# Fitting an antibody to a polyketide cyclase/dehydrase

The antibody in this tutorial covers a patch of strands, loops and helix on a polyketide cyclase/dehydrase from Asticcacaulis, where hydrophobic side chains lie among polar and charged ones. Every structure and binding outcome here is computed rather than measured.

Target: MALKVEKRIGIQTPVDTVYEILQDIEGWVQWSPIHKEAKGKLGFGAPVRFMEHYEGLGDWEINGFVSDWSPLSHIHIGVPKKFYEGSLIRFYELNILSDTACDFAIGAQFSGFLSEREGKKYRSYLREGFAKFAEALKAKAEGTI

Starting antibody Fv: VH: QVQLVQSGAEVKKPGSSVKVSCKASGGLFRHHPTSWVRQAPGQGLEWMGWILAALGMTNYAQKFQGRVIITADESSNTAYMELNSLKSEDTAVYYCAKTIKRTIPGEYGNTLRILEIWGQGTMVTVSS VL: DIVLTQTPLSLPVSLGDQASISCRSSQSLVNYDGNSNLHWYLQKPGQSPKLLIYKVSNRESGVPDRFSGSGSGTDFTLKISRVEAEDLGVYFCSQDHTGLTTTFGAGTKLELK

Co-folded model of the target and the binder:
Amino acid sequence: MALKVEKRIGIQTPVDTVYEILQDIEGWVQWSPIHKEAKGKLGFGAPVRFMEHYEGLGDWEINGFVSDWSPLSHIHIGVPKKFYEGSLIRFYELNILSDTACDFAIGAQFSGFLSEREGKKYRSYLREGFAKFAEALKAKAEGTI
Amino acid sequence: QVQLVQSGAEVKKPGSSVKVSCKASGGLFRHHPTSWVRQAPGQGLEWMGWILAALGMTNYAQKFQGRVIITADESSNTAYMELNSLKSEDTAVYYCAKTIKRTIPGEYGNTLRILEIWGQGTMVTVSS
Amino acid sequence: DIVLTQTPLSLPVSLGDQASISCRSSQSLVNYDGNSNLHWYLQKPGQSPKLLIYKVSNRESGVPDRFSGSGSGTDFTLKISRVEAEDLGVYFCSQDHTGLTTTFGAGTKLELK
Repeated sequence: MALKVEKRIGIQTPVDTVYEILQDIEGWVQWSPIHKEAKGKLGFGAPVRFMEHYEGLGDWEINGFVSDWSPLSHIHIGVPKKFYEGSLIRFYELNILSDTACDFAIGAQFSGFLSEREGKKYRSYLREGFAKFAEALKAKAEGTI
Repeated sequence: QVQLVQSGAEVKKPGSSVKVSCKASGGLFRHHPTSWVRQAPGQGLEWMGWILAALGMTNYAQKFQGRVIITADESSNTAYMELNSLKSEDTAVYYCAKTIKRTIPGEYGNTLRILEIWGQGTMVTVSS
Repeated sequence: DIVLTQTPLSLPVSLGDQASISCRSSQSLVNYDGNSNLHWYLQKPGQSPKLLIYKVSNRESGVPDRFSGSGSGTDFTLKISRVEAEDLGVYFCSQDHTGLTTTFGAGTKLELK
């Protein structure tokens, strides 16, 4: 009983190149087309704040924490909600394809009846914004020499 | 297949240091963590720490903080574990191990800390 | 650190018996994502440890289906439906729930009566 909204993209760089960009959360405002604000640094339970903008939807504030983290593999941001609202997790995941290529996924997982309804309502806007994020990440990673 | 080959047995005096090597063959060195785990005679497994060579990142068990140094040489695909200020209690078999699997289908939060491939072990004996 | 307590520490069996080994965690291993990073290893006499089961119930490649893992929260179990001679040795559970660290249980020795 969970709704997942995600975009995947192949990136033609070693996975560590992409991870170094992703782990610098406060640097996201320099290259991400959807981030007006990005605050935080990695550490289990560490606070993370995003102010995101999605065309057609407007601003979306995320106040969360690092709920799971493994270097070169993934960063998950848990977003606290009232118990009857369900849960929201933002995820950023990497998979090694080769020494020179990796796969990146960005997304949101909505769990619980009310959260899933919210996710369905905004699904297309989130997919578009996630695609822009993923493409910008790819461009930044592949442009670095 | 990835294989881990460790350096040979060592006999050390108290107060000295030991440096055990772990050479990875068959690839997967740079982007896959190498962990060190020891086992005293007749005892259980004790995790010491790991290194992720691609990021130059290490993490140590609190018990060994300040005494253990884990390093990697990417040119030779070799990880090293150095343990300083040896005592008789440090007599153990020292293993290196690698995490290869990055994802588990259908699940988030996949771990890089599953120890899938193990070296043969290196006996370190600390005696006067 | 999260402490893993294994019971029993020694489990005498006859070949063909069912065996059950418990691992109890000092705190819940359920992540916010719903996963539990609890794993099982077997160390046969004179050998390096070998991964058997990862993330509670997933068998590693080449591990016979007579091995199964289960559990949630703080309580986890490894079962062997019919013990064979090659299954003798010491079984360890491990966790890497939070932080970038690992701990092991003390081990359960599976041995012939």

Antibody residues carry HC (heavy chain) or LC (light chain), and unprefixed residues are the target's. Numbering is sequential along each chain. Each step is compared with the parent, the best design so far.

## 1. HC A54F, HC L55I and HC R102M

In CDR-H2, HC A54 touches D16, and HC L55 lies against Y19, E20 and L72. HC R102 in CDR-H3 meets I96. Phenylalanine, isoleucine and methionine in their places: keep or toss?

Toss; predicted binding is far worse. The variant cannot be placed reliably, so no contacts tell us which mutation is responsible.

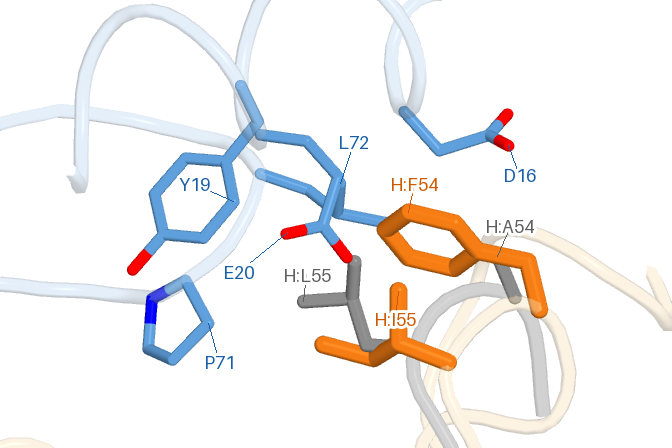
HC L55I and HC A54F, overlaid on the parent's pose near D16, Y19, E20 and L72, with old side chains gray, new ones orange and target residues blue. Dashes in these pictures mark polar contacts in a single prediction; a bond that most other predictions lack is treated as absent in the text.

## 2. HC R30H

HC R30 in CDR-H1 forms a salt bridge with D16 on the helix. What does histidine do to affinity?

Predicted affinity falls sharply, and no dependable pose emerges. Shorter and mostly uncharged, histidine probably cannot sustain the bridge.

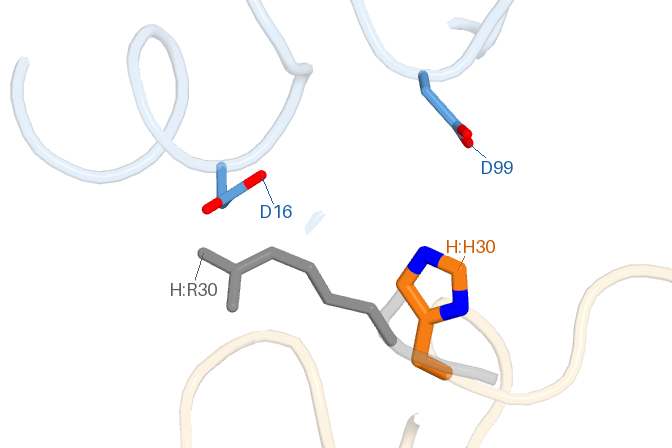
HC R30H beside target D16 and D99.

## 3. HC H31Y, LC D33Y and LC L100F

HC H31 in CDR-H1 touches V15, L72 and I96 and hydrogen-bonds to D16. LC D33 in CDR-L1 bonds to H76 near the acidic D68, while LC L100 in CDR-L3 rests on F44, W69 and P71. Do aromatic replacements hurt binding?

No, they are predicted to help, and this becomes the parent. HC Y31 and LC F100 retain the old contacts, the tyrosine also leaning on D16. LC Y33 bonds to S67 and H76 and lies against D68, H76 and I89. Elsewhere, HC R113 gains a bond to the W69 backbone, and HC A54 eases off D16. Fuller packing and less charge repulsion may both contribute, though no mutation is tested alone.

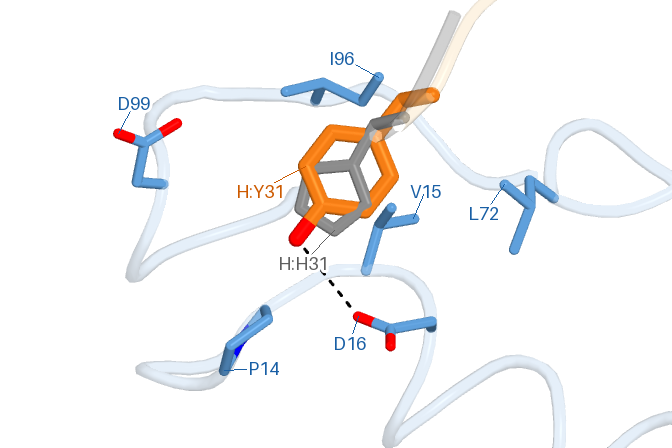
HC H31Y among target V15, D16, L72 and I96.

## 4. HC K101H

HC K101 in CDR-H3 hydrogen-bonds to S73 and the L94 backbone. Would histidine improve, impair or maintain binding?

It is predicted to maintain it, and the parent stays. HC H101 only grazes S73, but HC Y108 gains contact with H76 and Q109, and LC Y33 with S67, perhaps compensating.

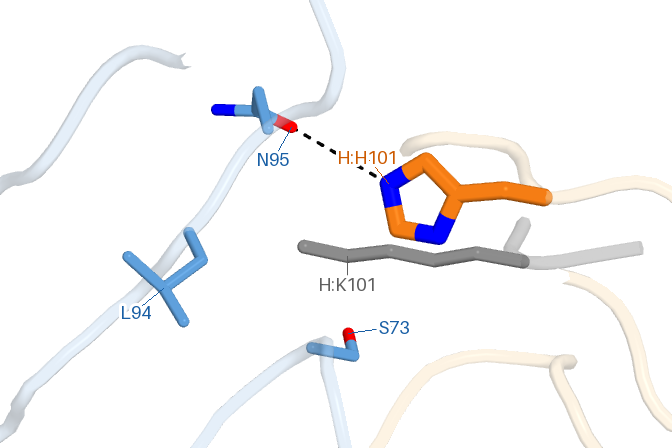
HC K101H near target S73, L94 and N95.

## 5. HC L52K, HC Y108L and LC G99F

HC L52 in CDR-H2 covers P71 and L72. HC Y108 in CDR-H3 bonds to K4 and touches E93, and LC G99 in CDR-L3 skims F44. Lysine, leucine and phenylalanine here: keep or toss?

Toss; modelled binding worsens. HC K52 bonds to S70 and the P71 backbone, HC L108 meets H76, I89, F91 and Q109, and LC F99 rests on F44. Losing hydrophobic cover on the loop may outweigh these gains, although HC L55 also leaves Y19 and HC R113 loses its bond.

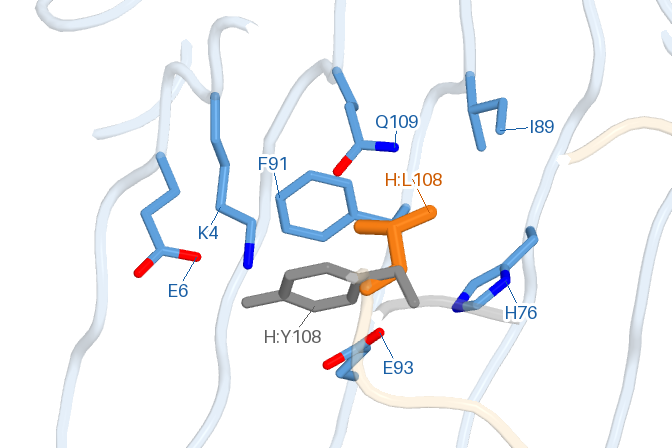
HC Y108L among target K4, H76, I89, F91, E93 and Q109.

## 6. HC A54H, HC G109A and HC N110L

HC A54 lightly touches D16 and L72. In CDR-H3, HC G109 brushes D68, H74 and H76, and HC N110 brushes D68. How does affinity respond to these mutations?

Computed affinity decreases. HC H54 bonds to D16 and presses on L72, while the other new side chains remain peripheral. The antibody shifts, separating HC Y31 from D16 and HC M57 from W69. Histidine may compete for D16, or CDR-H3 may need its glycine.

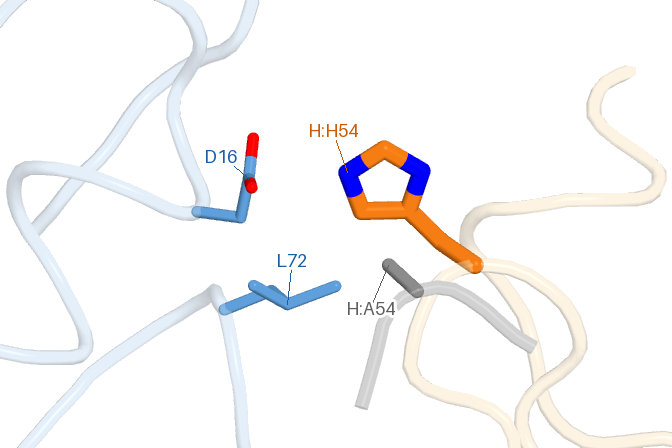
HC A54H beside target D16 and L72.

## 7. HC L52R, HC R113K and LC F100I

HC L52 covers P71 and L72, HC R113 in CDR-H3 bonds to the W69 backbone, and LC F100 spans F44, W69 and P71. Do arginine, lysine and isoleucine hurt binding?

Yes, predicted binding suffers greatly. In a shifted pose, HC R52 bonds to S70 and the P71 backbone but gives up L72. HC K113 finds no lasting partner, and LC I100 reaches only F44. Thinner hydrophobic packing is a plausible cause.

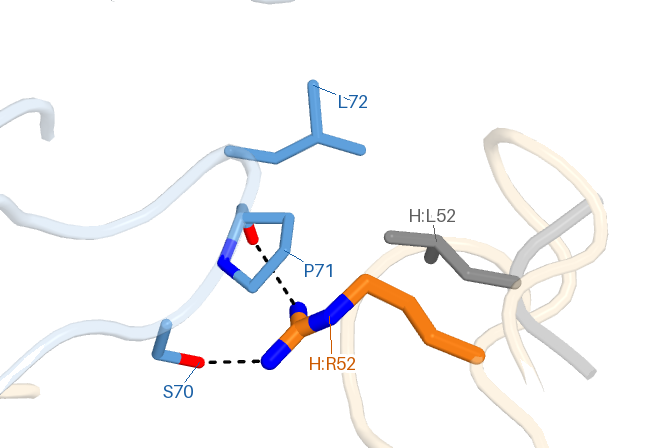
HC L52R against target S70, P71 and L72.

## 8. LC Y33F

LC Y33 bonds to S67 and H76 and also touches D68 and I89. Would removing its hydroxyl improve, impair or maintain binding?

Binding is expected to hold steady, and tyrosine stays. LC F33 settles against H76, F91 and Q109, while HC T103 gains a bond to N95 and HC Y108 to E6. New contacts apparently offset the lost hydrogen bonds.

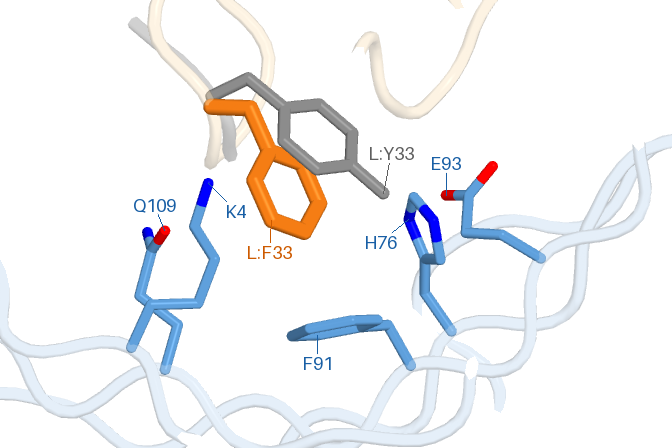
LC Y33F near target H76, F91 and Q109, with the parent overlaid on the new pose.

## 9. HC R30G, HC Y108N and LC Y32L

HC R30 pairs with D16, HC Y108 meets K4 and E93, and LC Y32 in CDR-L1 lies across F65, S67, G78 and I89. Smaller residues at all three: keep or toss?

Toss; computed binding is much worse. The pose moves, HC G30 holds nothing steadily, HC N108 scarcely reaches H76, and LC L32 merely skims F65, S67 and I89. Step 2 makes the lost salt bridge a suspect, but the missing rings may matter too.

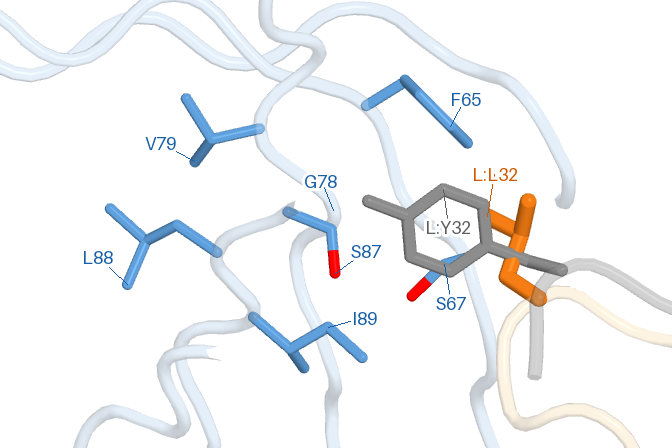
LC Y32L over target F65, S67, G78 and I89.

## 10. HC N110I

HC N110 makes only glancing contact with D68. What is isoleucine's effect on affinity?

The prediction shows no discernible effect, so the parent stands. HC I110 brushes D68 and H74, and HC Y108 picks up H76. This side chain seems too peripheral to matter much.

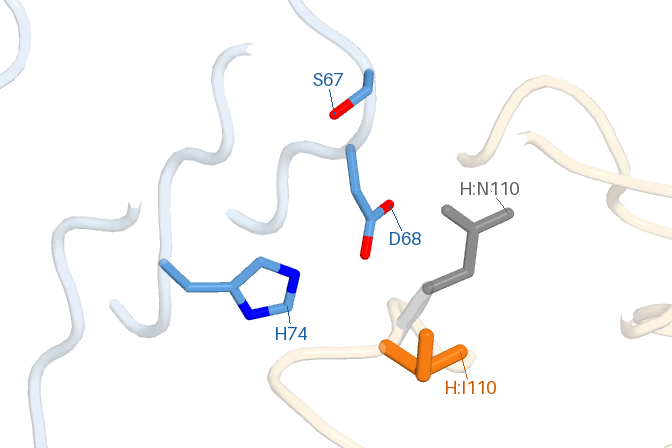
HC N110I near target S67, D68 and H74.

## 11. HC L55Y

HC L55 nestles against Y19 and L72, where helix meets loop. Does tyrosine hurt binding?

Yes, it hurts modelled binding. HC Y55 keeps both neighbours and adds a hydrogen bond to E20, but the antibody shifts and HC R113 releases the W69 backbone. The ring may be too bulky to fit without disturbing the rest.

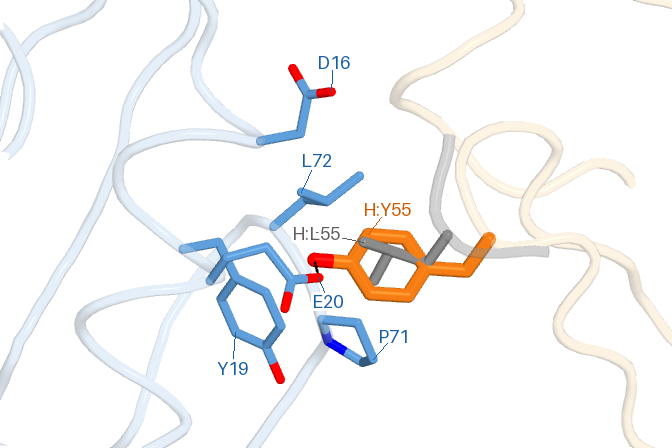
HC L55Y beside target Y19, E20 and L72.

## 12. LC T98Q

LC T98 in CDR-L3 just reaches F44, on a target loop. Would glutamine improve, impair or maintain binding?

It is predicted to improve binding, giving a new parent. LC Q98 lies against F44, probably thanks to its greater length. As the pose adjusts, HC T103 bonds to S73, the HC G109 backbone bonds to D68, and HC Y108 meets H76. These gains seem to outweigh the bonds lost from HC Y31 to D16 and HC R113 to W69.

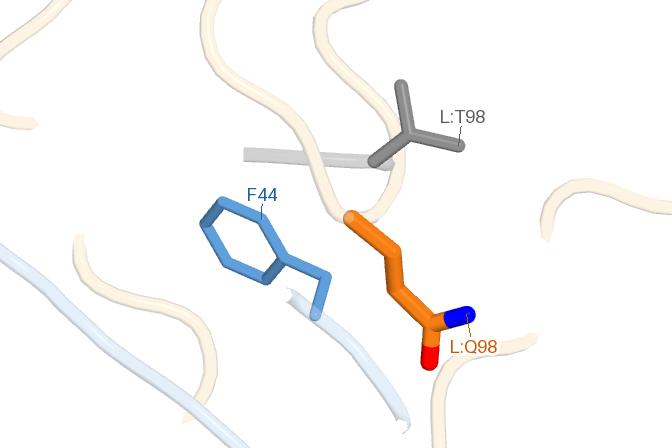
LC T98Q beside target F44.

## 13. HC R113D, LC Y32L and LC Q98W

HC R113 now only grazes F44, W69 and S70. LC Y32 rests on F65 and S67, and LC Q98 on F44. Aspartate, leucine and tryptophan: keep or toss?

Toss; predicted binding worsens. HC D113 has no stable contact, LC L32 retains only S67, and LC W98 hardly meets F44. HC T103 loses its bond, although HC Y31 regains D16 and HC R102 bonds to the L72 backbone. Poorer cover of F44 and F65 may explain the decline.

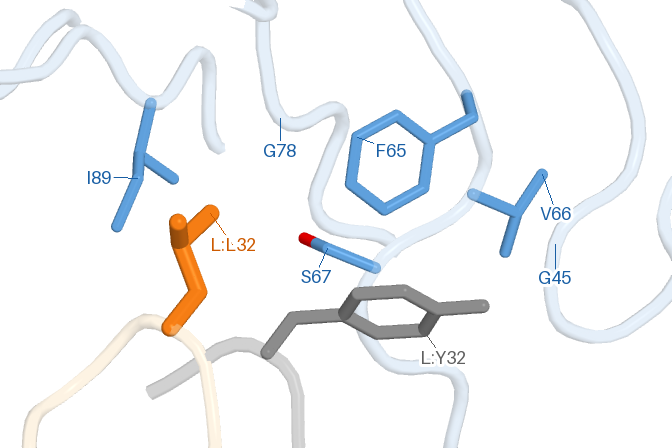
LC Y32L near target F65, S67 and I89.

## 14. LC H97R

LC H97 in CDR-L3 has no persistent contact with the target. How does arginine affect affinity?

Modelled affinity decreases. LC R97 finds no partner either, and packing elsewhere actually grows at S73, H76 and N95. The contacts do not explain this result.

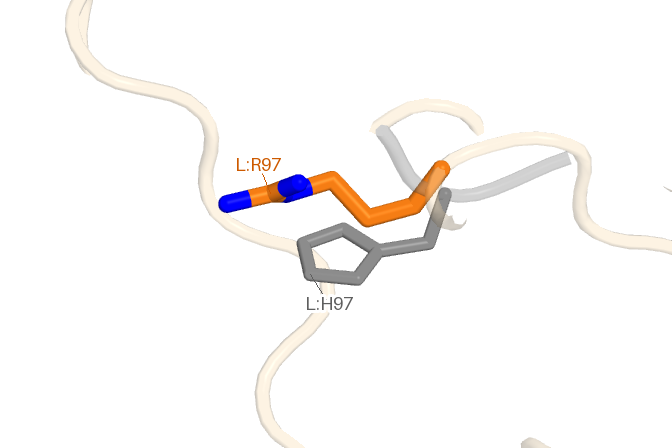
LC H97R, with no target residue close enough to draw.

## 15. HC G109A

HC G109 bonds to D68 through its backbone. Does adding alanine's methyl group hurt binding?

Yes, predicted binding weakens. HC A109 loses its hold on the target. Glycine probably permits a backbone shape that alanine resists, which could also have contributed in step 6.

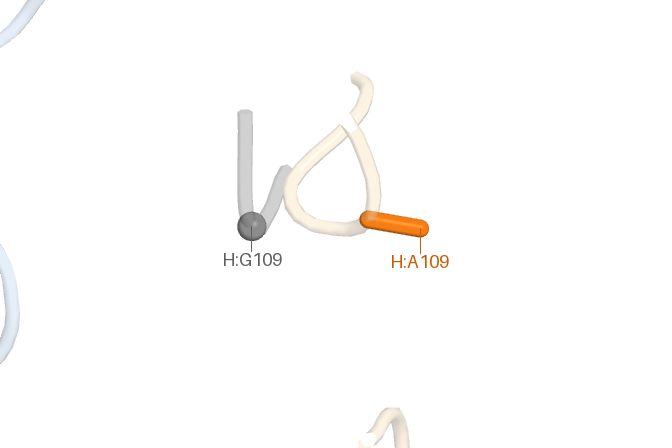
HC G109A, with the parent overlaid on the new pose and no target residue close enough to draw.

## What the target asks of a binder

The best design comes from step 12 and carries HC H31Y, LC D33Y, LC T98Q and LC L100F. Its predicted binding is far better than the start's, with a confidently modelled interface.

Final sequence: VH: QVQLVQSGAEVKKPGSSVKVSCKASGGLFRYHPTSWVRQAPGQGLEWMGWILAALGMTNYAQKFQGRVIITADESSNTAYMELNSLKSEDTAVYYCAKTIKRTIPGEYGNTLRILEIWGQGTMVTVSS VL: DIVLTQTPLSLPVSLGDQASISCRSSQSLVNYYGNSNLHWYLQKPGQSPKLLIYKVSNRESGVPDRFSGSGSGTDFTLKISRVEAEDLGVYFCSQDHQGFTTTFGAGTKLELK

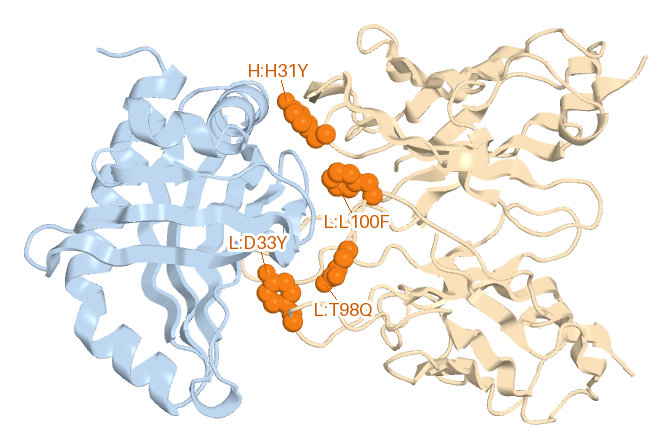
The final complex, with the target pale blue, the antibody pale orange and side chains that differ from the start as orange spheres.

At the helix and neighbouring loop, the predictions favor HC R30 pairing with D16, and hydrophobic cover around P71 and L72 from HC Y31, HC L52, HC L55 and HC M57. Around F44, they favor the reach of LC Q98 and the ring of LC F100, which also covers W69 and P71.

Across the strands, they favor aromatic residues: LC Y32, HC Y108, and tyrosine or phenylalanine at LC 33. HC T103 and the flexible HC G109 supply hydrogen bonds to S73 and D68, while HC K101H and HC N110I are tolerated.

They disfavor HC R30H, HC L55Y, HC G109A and LC H97R. Less certainly, since these come only in combinations, they disfavor positive charge at HC 52 and leucine at LC 32. Avoid giving up established hydrophobic packing simply to gain a hydrogen bond.